Editing a helical minibinder against a UvsW.1 domain-containing protein

The target was a UvsW.1 domain-containing protein, or possibly one domain of it: MKQFDSFLAEAEEKARVAIEGFLDKVYNCKTVDGVSELEKFYSKRKKEVNISDSEDIQIRDALSGRKKEIESQDSAEAEGKKVDL

The starting design was a minibinder of 64 residues: QENKIFFKILYLILKILSLIKILKKYKKSFKKHKKHQTKKTEEEILKLIKEIEKLTKILMKLLA

Backbone model:
């Protein structure tokens, strides 16, 4: 029993710490469509697991924020390119 | 291609947590009943443990 309890606790900790790694990597997602697909996938799958309210907020905010960041970058680049015309 | 890696990371996190949830239900049932686990139940628990170990190794490699 203690080996089983230790296994579960360790496995759960690794998975929850991995959420932080995912949040860091999502800043490397380069397309709005890519982020939107992640949002759809997460929304469908989170119902199957015990995600804390804090973790849910972190994941949703990171995805929405990255999407908005990409949209802002695309607009700024379009403005910069007009100078060459 | 980058979308595939982000999907895989998130998929693995959520899958591992779902398998842990199932194992916790088995743990609760065992404690409540104090019954000898059946051979079928022991086999299912072992399968879930092996799957969690496999998926965790893949996840850690992707995040490295």

The site was a long, mostly helical surface. The binder's first helix ran from a hydrophobic patch around target F22, L38, F41 and Y42, past target A18 and A15, to target L8 and F4. Its second helix came back along target F4, F7, K14, A18 and K25. All structures and all changes in binding described here were computed, and none was checked by experiment. Each mutant was built on, and compared with, the best design so far, called the baseline.

The first mutant combined N3D, Y11F and I52V, and predicted affinity stayed about the same. Binder D3 formed hydrogen bonds to target T31 and the backbone of K30, where the asparagine had only grazed the surface. Binder F11 kept the tyrosine's contact with target F41 but lost R45, and binder V52 still reached target F7. Gains and losses may have cancelled, and the edits were not kept.

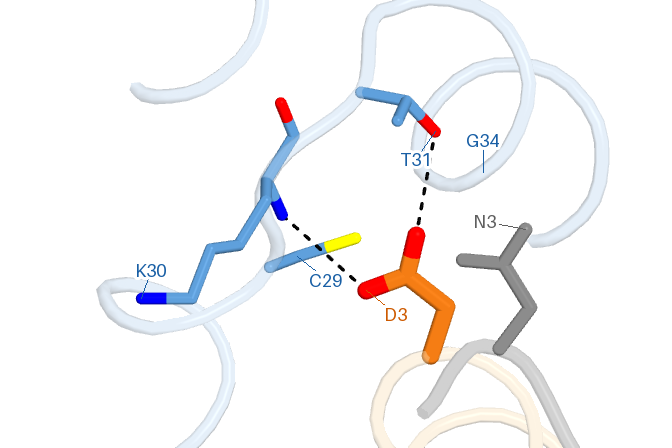
N3D near target C29, K30, T31 and G34, with the old side chain in gray, the new one in orange and target residues in blue. Dashes in these pictures mark polar contacts in a single prediction; the text counts only contacts that most of the models share.

With S18Y, I20F and F30W, predicted affinity decreased. Binder Y18 rested against target E48, which the serine had hardly reached, and binder F20 added target L8 to its neighbours A11 and E12. Further along, binder W30 largely lost the phenylalanine's contact with target M1, and binder K27 came off target F4. Extra bulk may have unsettled that end of the helix.

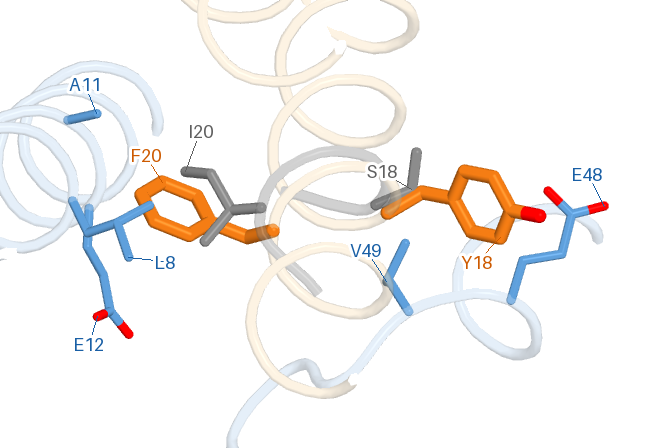
I20F and S18Y beside target L8, A11, E12, E48 and V49.

L10D alone caused a large decrease in predicted affinity. The leucine had sat among target F22, F41 and Y42, and the mutant could not be placed reliably on the target. Burying a charged carboxylate among aromatic rings means stripping away its water with little in return, which probably explains the loss.

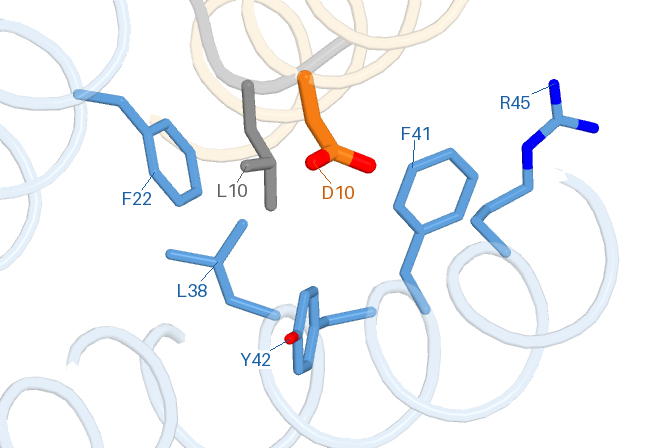
L10D among target F22, L38, F41, Y42 and R45.

F6M increased predicted affinity and became the baseline. The phenylalanine had touched target K25, N28, C29 and L38. Methionine gave up L38, kept the rest and reached target F22 and V26. Meanwhile binder L10 picked up target L38, and binder L14 traded target I51 for F41. A flexible, unbranched side chain may have followed this surface better than a rigid ring, letting its neighbours settle too.

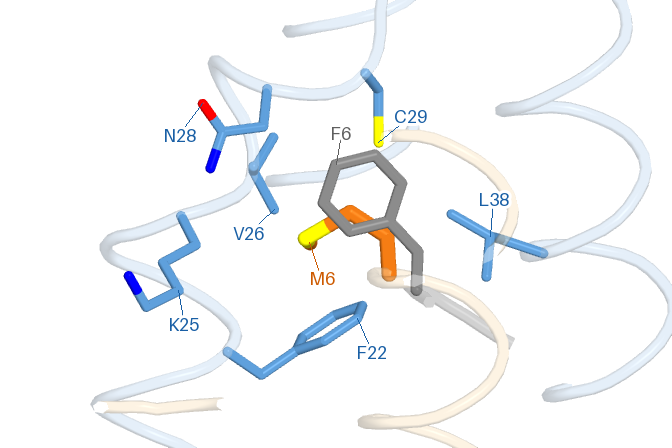
F6M against target F22, K25, V26, N28, C29 and L38.

Next came L10P, L17I and L59A, and predicted affinity decreased sharply. No dependable bound structure emerged. In the baseline, binder L10 had filled the aromatic patch, L17 had met target A15, R16 and V49, and binder L59 had covered target A18. Proline is the natural suspect, since it disrupts a helix's backbone hydrogen bonding, but it was not tested alone.

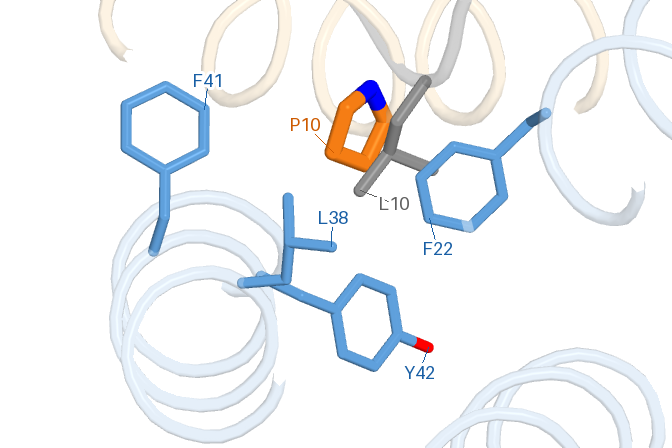
L10P with target F22, L38, F41 and Y42.

The mutant carrying N3Q, L23Q and I52A showed a decrease in predicted affinity. Binder position 3, which in this baseline hydrogen-bonded to target T31, switched to the backbone of target G34. Binder Q23 kept target L8 but lost F4, as did binder K27 its own F4 contact, and binder A52 scarcely reached target F7. Thinner hydrophobic cover on those two target rings is a plausible cause.

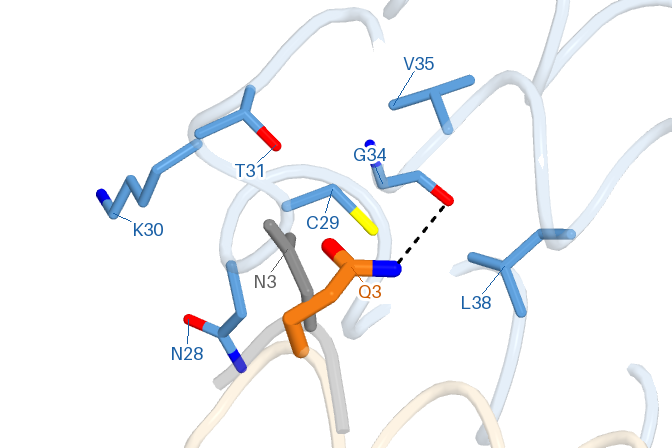
N3Q near target C29, K30, T31 and G34.

I9V left predicted affinity essentially unchanged and was not carried forward. Valine leaned on target F22 as isoleucine had, and binder L14 regained target I51. The isoleucine's extra carbon apparently contributed little.

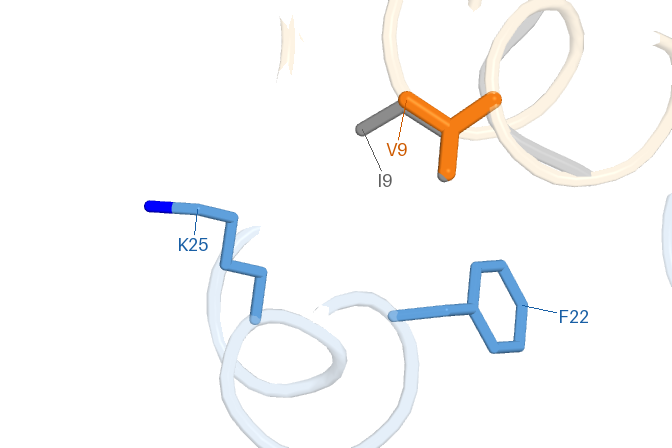
I9V beside target F22 and K25.

After I16W, predicted affinity decreased greatly. The isoleucine had touched only target A15, whereas tryptophan spread over K14, A15 and A18. Some contacts appeared elsewhere, but binder L17 lost target A15 and R16, and binder L10 lost target L38. Alanines let helices approach closely, so a large ring over them may have pushed the binder out of position.

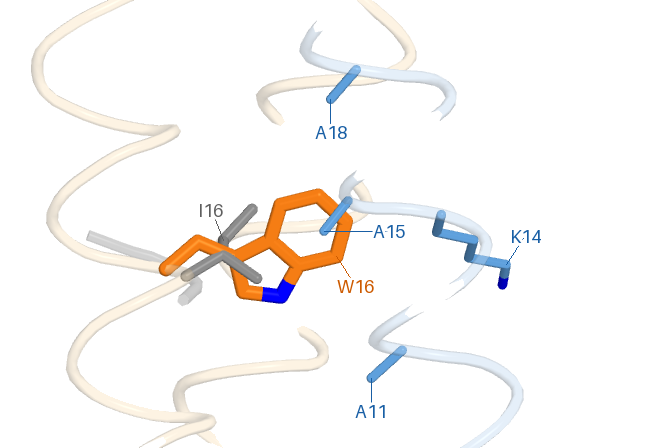
I16W over target A11, K14, A15 and A18.

Together, F7L, I45D and I52V decreased predicted affinity. Binder L7 still met target L38 and F41 and added E37, while binder V52 stayed on target F7. Binder D45, however, had no lasting partner, where the isoleucine had covered target F4. That lost hydrophobic contact could account for the result, as could rearrangement around binder position 7, where neighbouring L10 lost target L38.

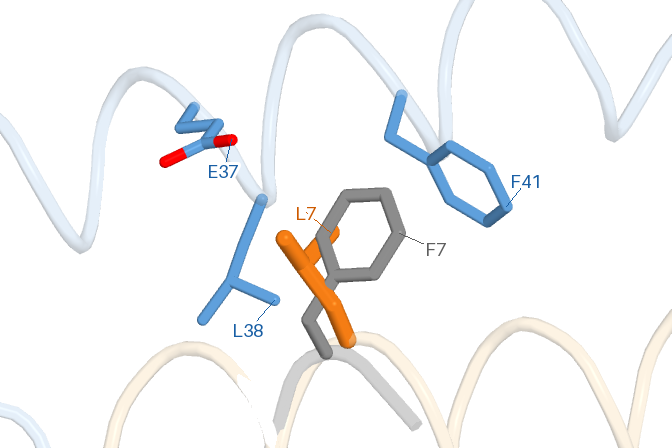
F7L next to target E37, L38 and F41.

I13F, M60E and L62Q brought a large decrease in predicted affinity, with no trustworthy placement of the binder. Binder I13 had nestled against target A18 and I19, binder M60 had lain along target K14, and binder L62 had only brushed target K25. A ring at position 13 may have been too bulky, but without new contacts to inspect, the cause remained open.

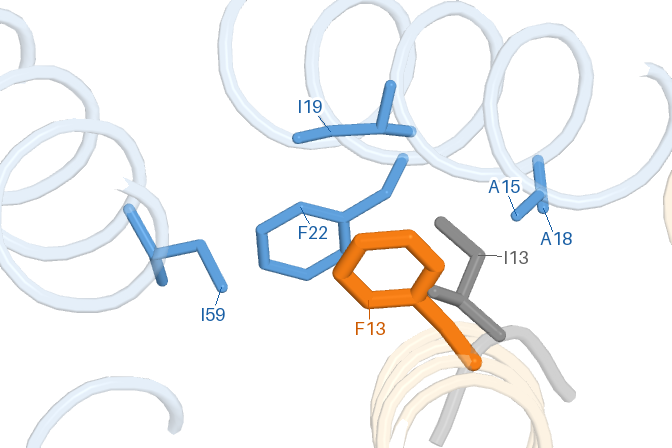
I13F among target A15, A18, I19 and F22.

With L17E, predicted affinity held about level, so the baseline kept its leucine. Glutamate retained target A15 and V49 and exchanged R16 for I51, while binder K21 gained a hydrogen bond to the backbone of target E48. Unlike position 10, this position tolerated an acid, perhaps because the side chain's carbons could pack while its charge stayed in water.

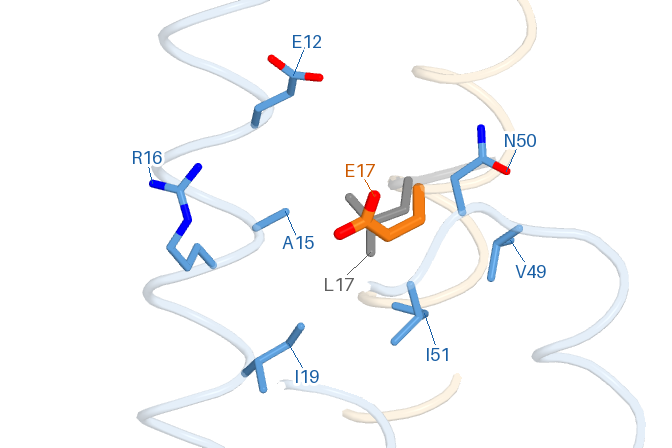
L17E near target A15, R16, V49 and I51.

For L14A, I20W and A64R, predicted affinity decreased steeply. Binder L14 had touched target F41 and Y42, whereas alanine met only V49. Binder W20 left target A11 for L8, hydrogen-bonding to its backbone, and binder R64 found no stable partner. Uncovering the aromatic patch and crowding position 20 could both have contributed.

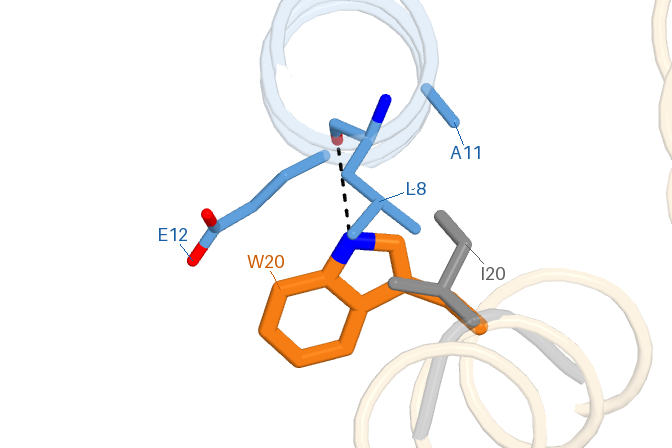
I20W by target L8, A11 and E12, with the old binder laid onto the new pose.

The combination of F7V, I9Y and K21H also produced a large decrease in predicted affinity. Binder V7 kept target L38 and F41, binder Y9 hydrogen-bonded to the backbone of target A18 and F22, and binder H21 met target N50. These contacts do not explain the drop. Nearby, though, binder L10 lost target L38 and binder L14 lost target F41, suggesting poorer seating on the hydrophobic patch.

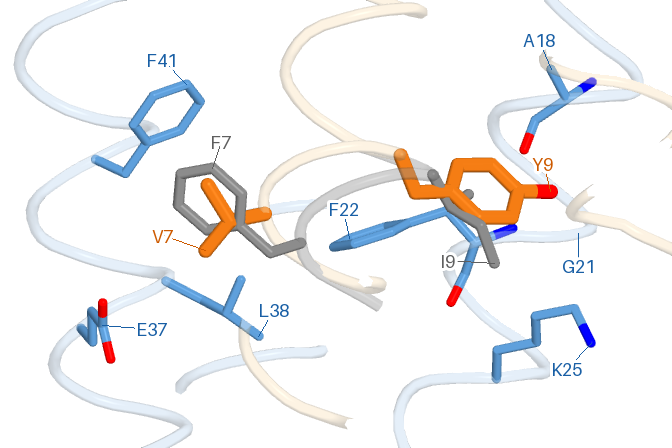
I9Y and F7V with target A18, F22, K25, L38 and F41.

I49M, M60F and L63M, all on the second helix, increased predicted affinity, and all three entered the baseline. Binder F60 extended from target K14, the methionine's partner, across V17 and A18. Binder M63 kept target A18, G21 and K25 and added a backbone hydrogen bond with K25, while binder M49 held target F7 but released F4. Broader cover of a nonpolar surface by the new ring is an appealing explanation, although no edit was isolated.

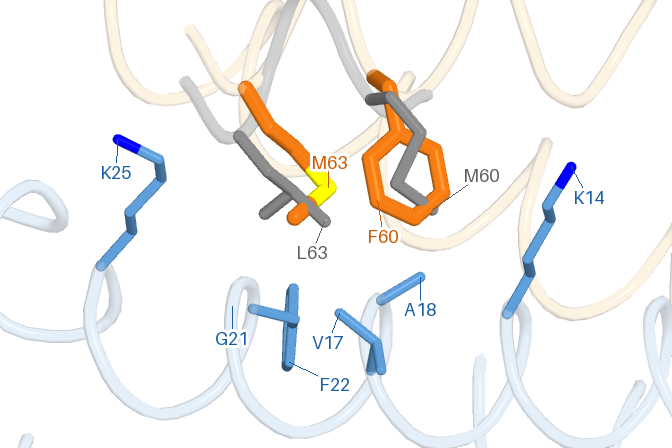
L63M and M60F along target K14, V17, A18, G21 and K25.

I16L decreased predicted affinity. In this baseline the isoleucine had no persistent target contact, and leucine reached target A15. Despite further gains elsewhere, binder E2, M6 and L14 lost target K30, C29 and F41, respectively. As with tryptophan, a different shape here may have shifted the rest of the helix.

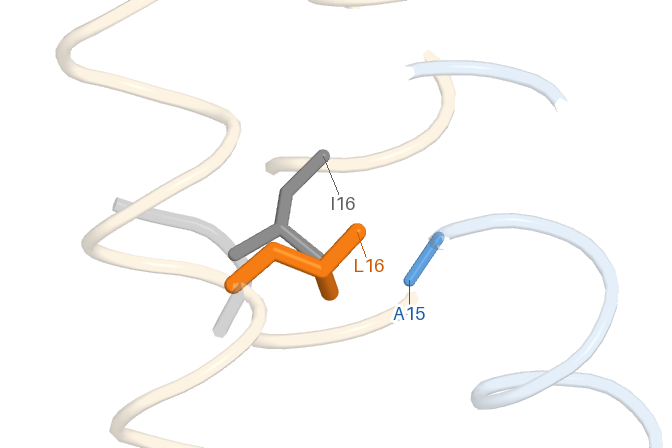
I16L opposite target A15.

When M6L, I52A and E53R were made together, predicted affinity decreased. Binder L6 swapped target N28 for L38, and binder R53 lay against target F7 as the glutamate had. Binder A52 again fell almost out of reach of that ring. Either branching at position 6 or lost bulk at 52 might have mattered, and the charge reversal could not be excluded.

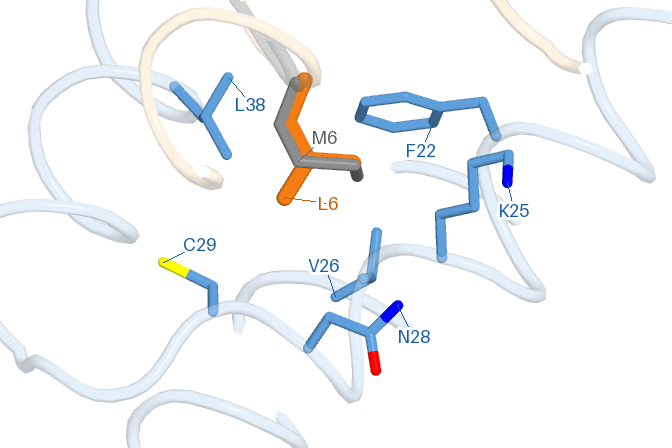
M6L against target F22, K25, V26, N28, C29 and L38.

K21R on its own led to a decrease in predicted affinity. In this baseline the lysine lay along target loop residues V49 and N50. Arginine replaced that packing with a hydrogen bond to the N50 backbone, and binder L14 lost target F41. Since the charge was unchanged, lysine's slimmer shape probably suited the loop better.

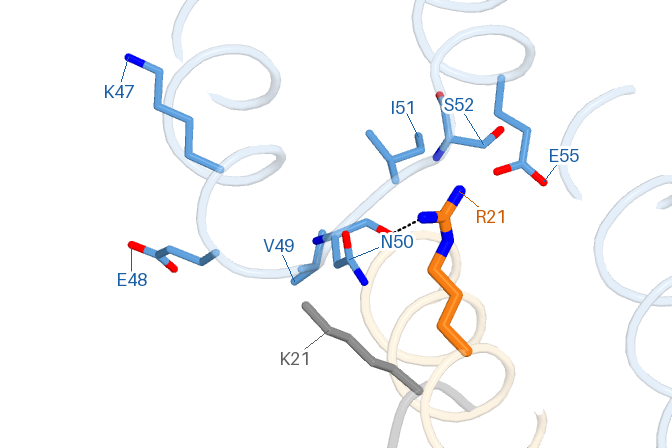
K21R beside target E48, V49, N50 and I51.

With Q1S, K27Q and K40R, predicted affinity increased, and the edits were kept. Binder positions 1 and 40 had no lasting target contact before or after. Binder Q27 replaced the lysine's salt bridge to target D5 with a hydrogen bond, stayed on target F4 and added L8. Binder K24 also settled against target L8 and E12, though binder L23 lost target F7 and binder T56 lost target K14. A neutral amide may fit this partly hydrophobic edge better, but the three edits were only tested together.

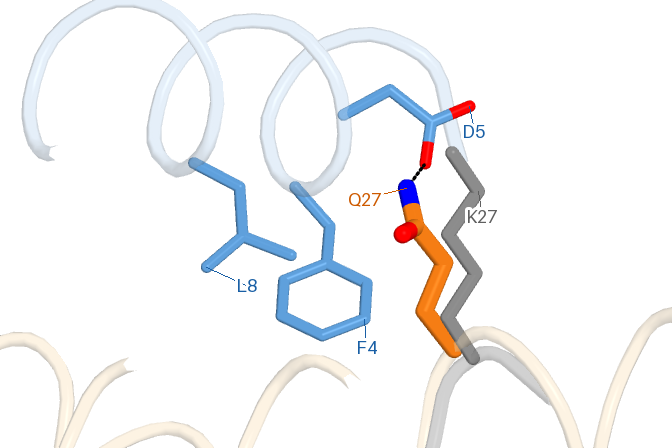
K27Q with target F4, D5 and L8.

That mutant was the best design overall, with a confidently modelled interface and a large increase in predicted affinity over the start. It carried Q1S, F6M, K27Q, K40R, I49M, M60F and L63M: SENKIMFKILYLILKILSLIKILKKYQKSFKKHKKHQTKRTEEEILKLMKEIEKLTKILFKLMA

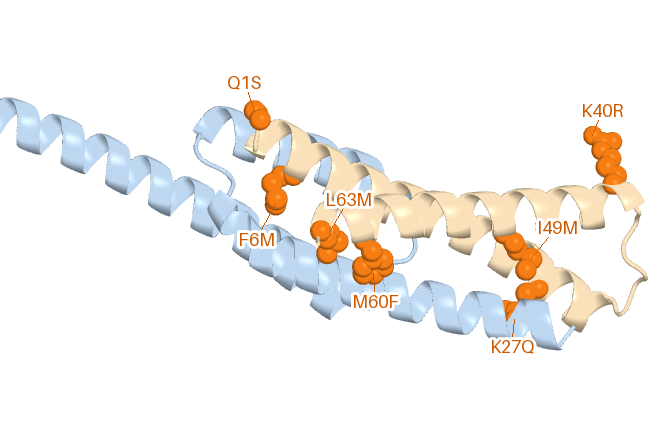
The whole final complex, with the target in pale blue, the binder in pale orange and side chains that differ from the start as orange spheres.

For this target, the predictions favor a continuous hydrophobic face of well-fitted side chains. On the first helix, that means binder F7, L10 and L14 over the patch formed by target F22, L38, F41 and Y42, with methionine at binder position 6 reaching target V26. Isoleucines at binder positions 13, 16 and 20 suit the target's alanine-rich stretch, and lysine at 21 suits its loop. Binder position 9 tolerates valine, and 17 tolerates glutamate.

On the less certain evidence of combined edits, the predictions also favor substantial nonpolar side chains at binder positions 23, 45, 49 and 52 around target F4 and F7, binder F60 and M63 near target A18, and binder Q27 beside target D5. They argue against charge or proline at binder position 10, large rings at 13, 16 or 20, and alanine at 14 or 52. A new contact or hydrogen bond at an edited residue should not be expected to improve binding if it disturbs the packing along the rest of the helix.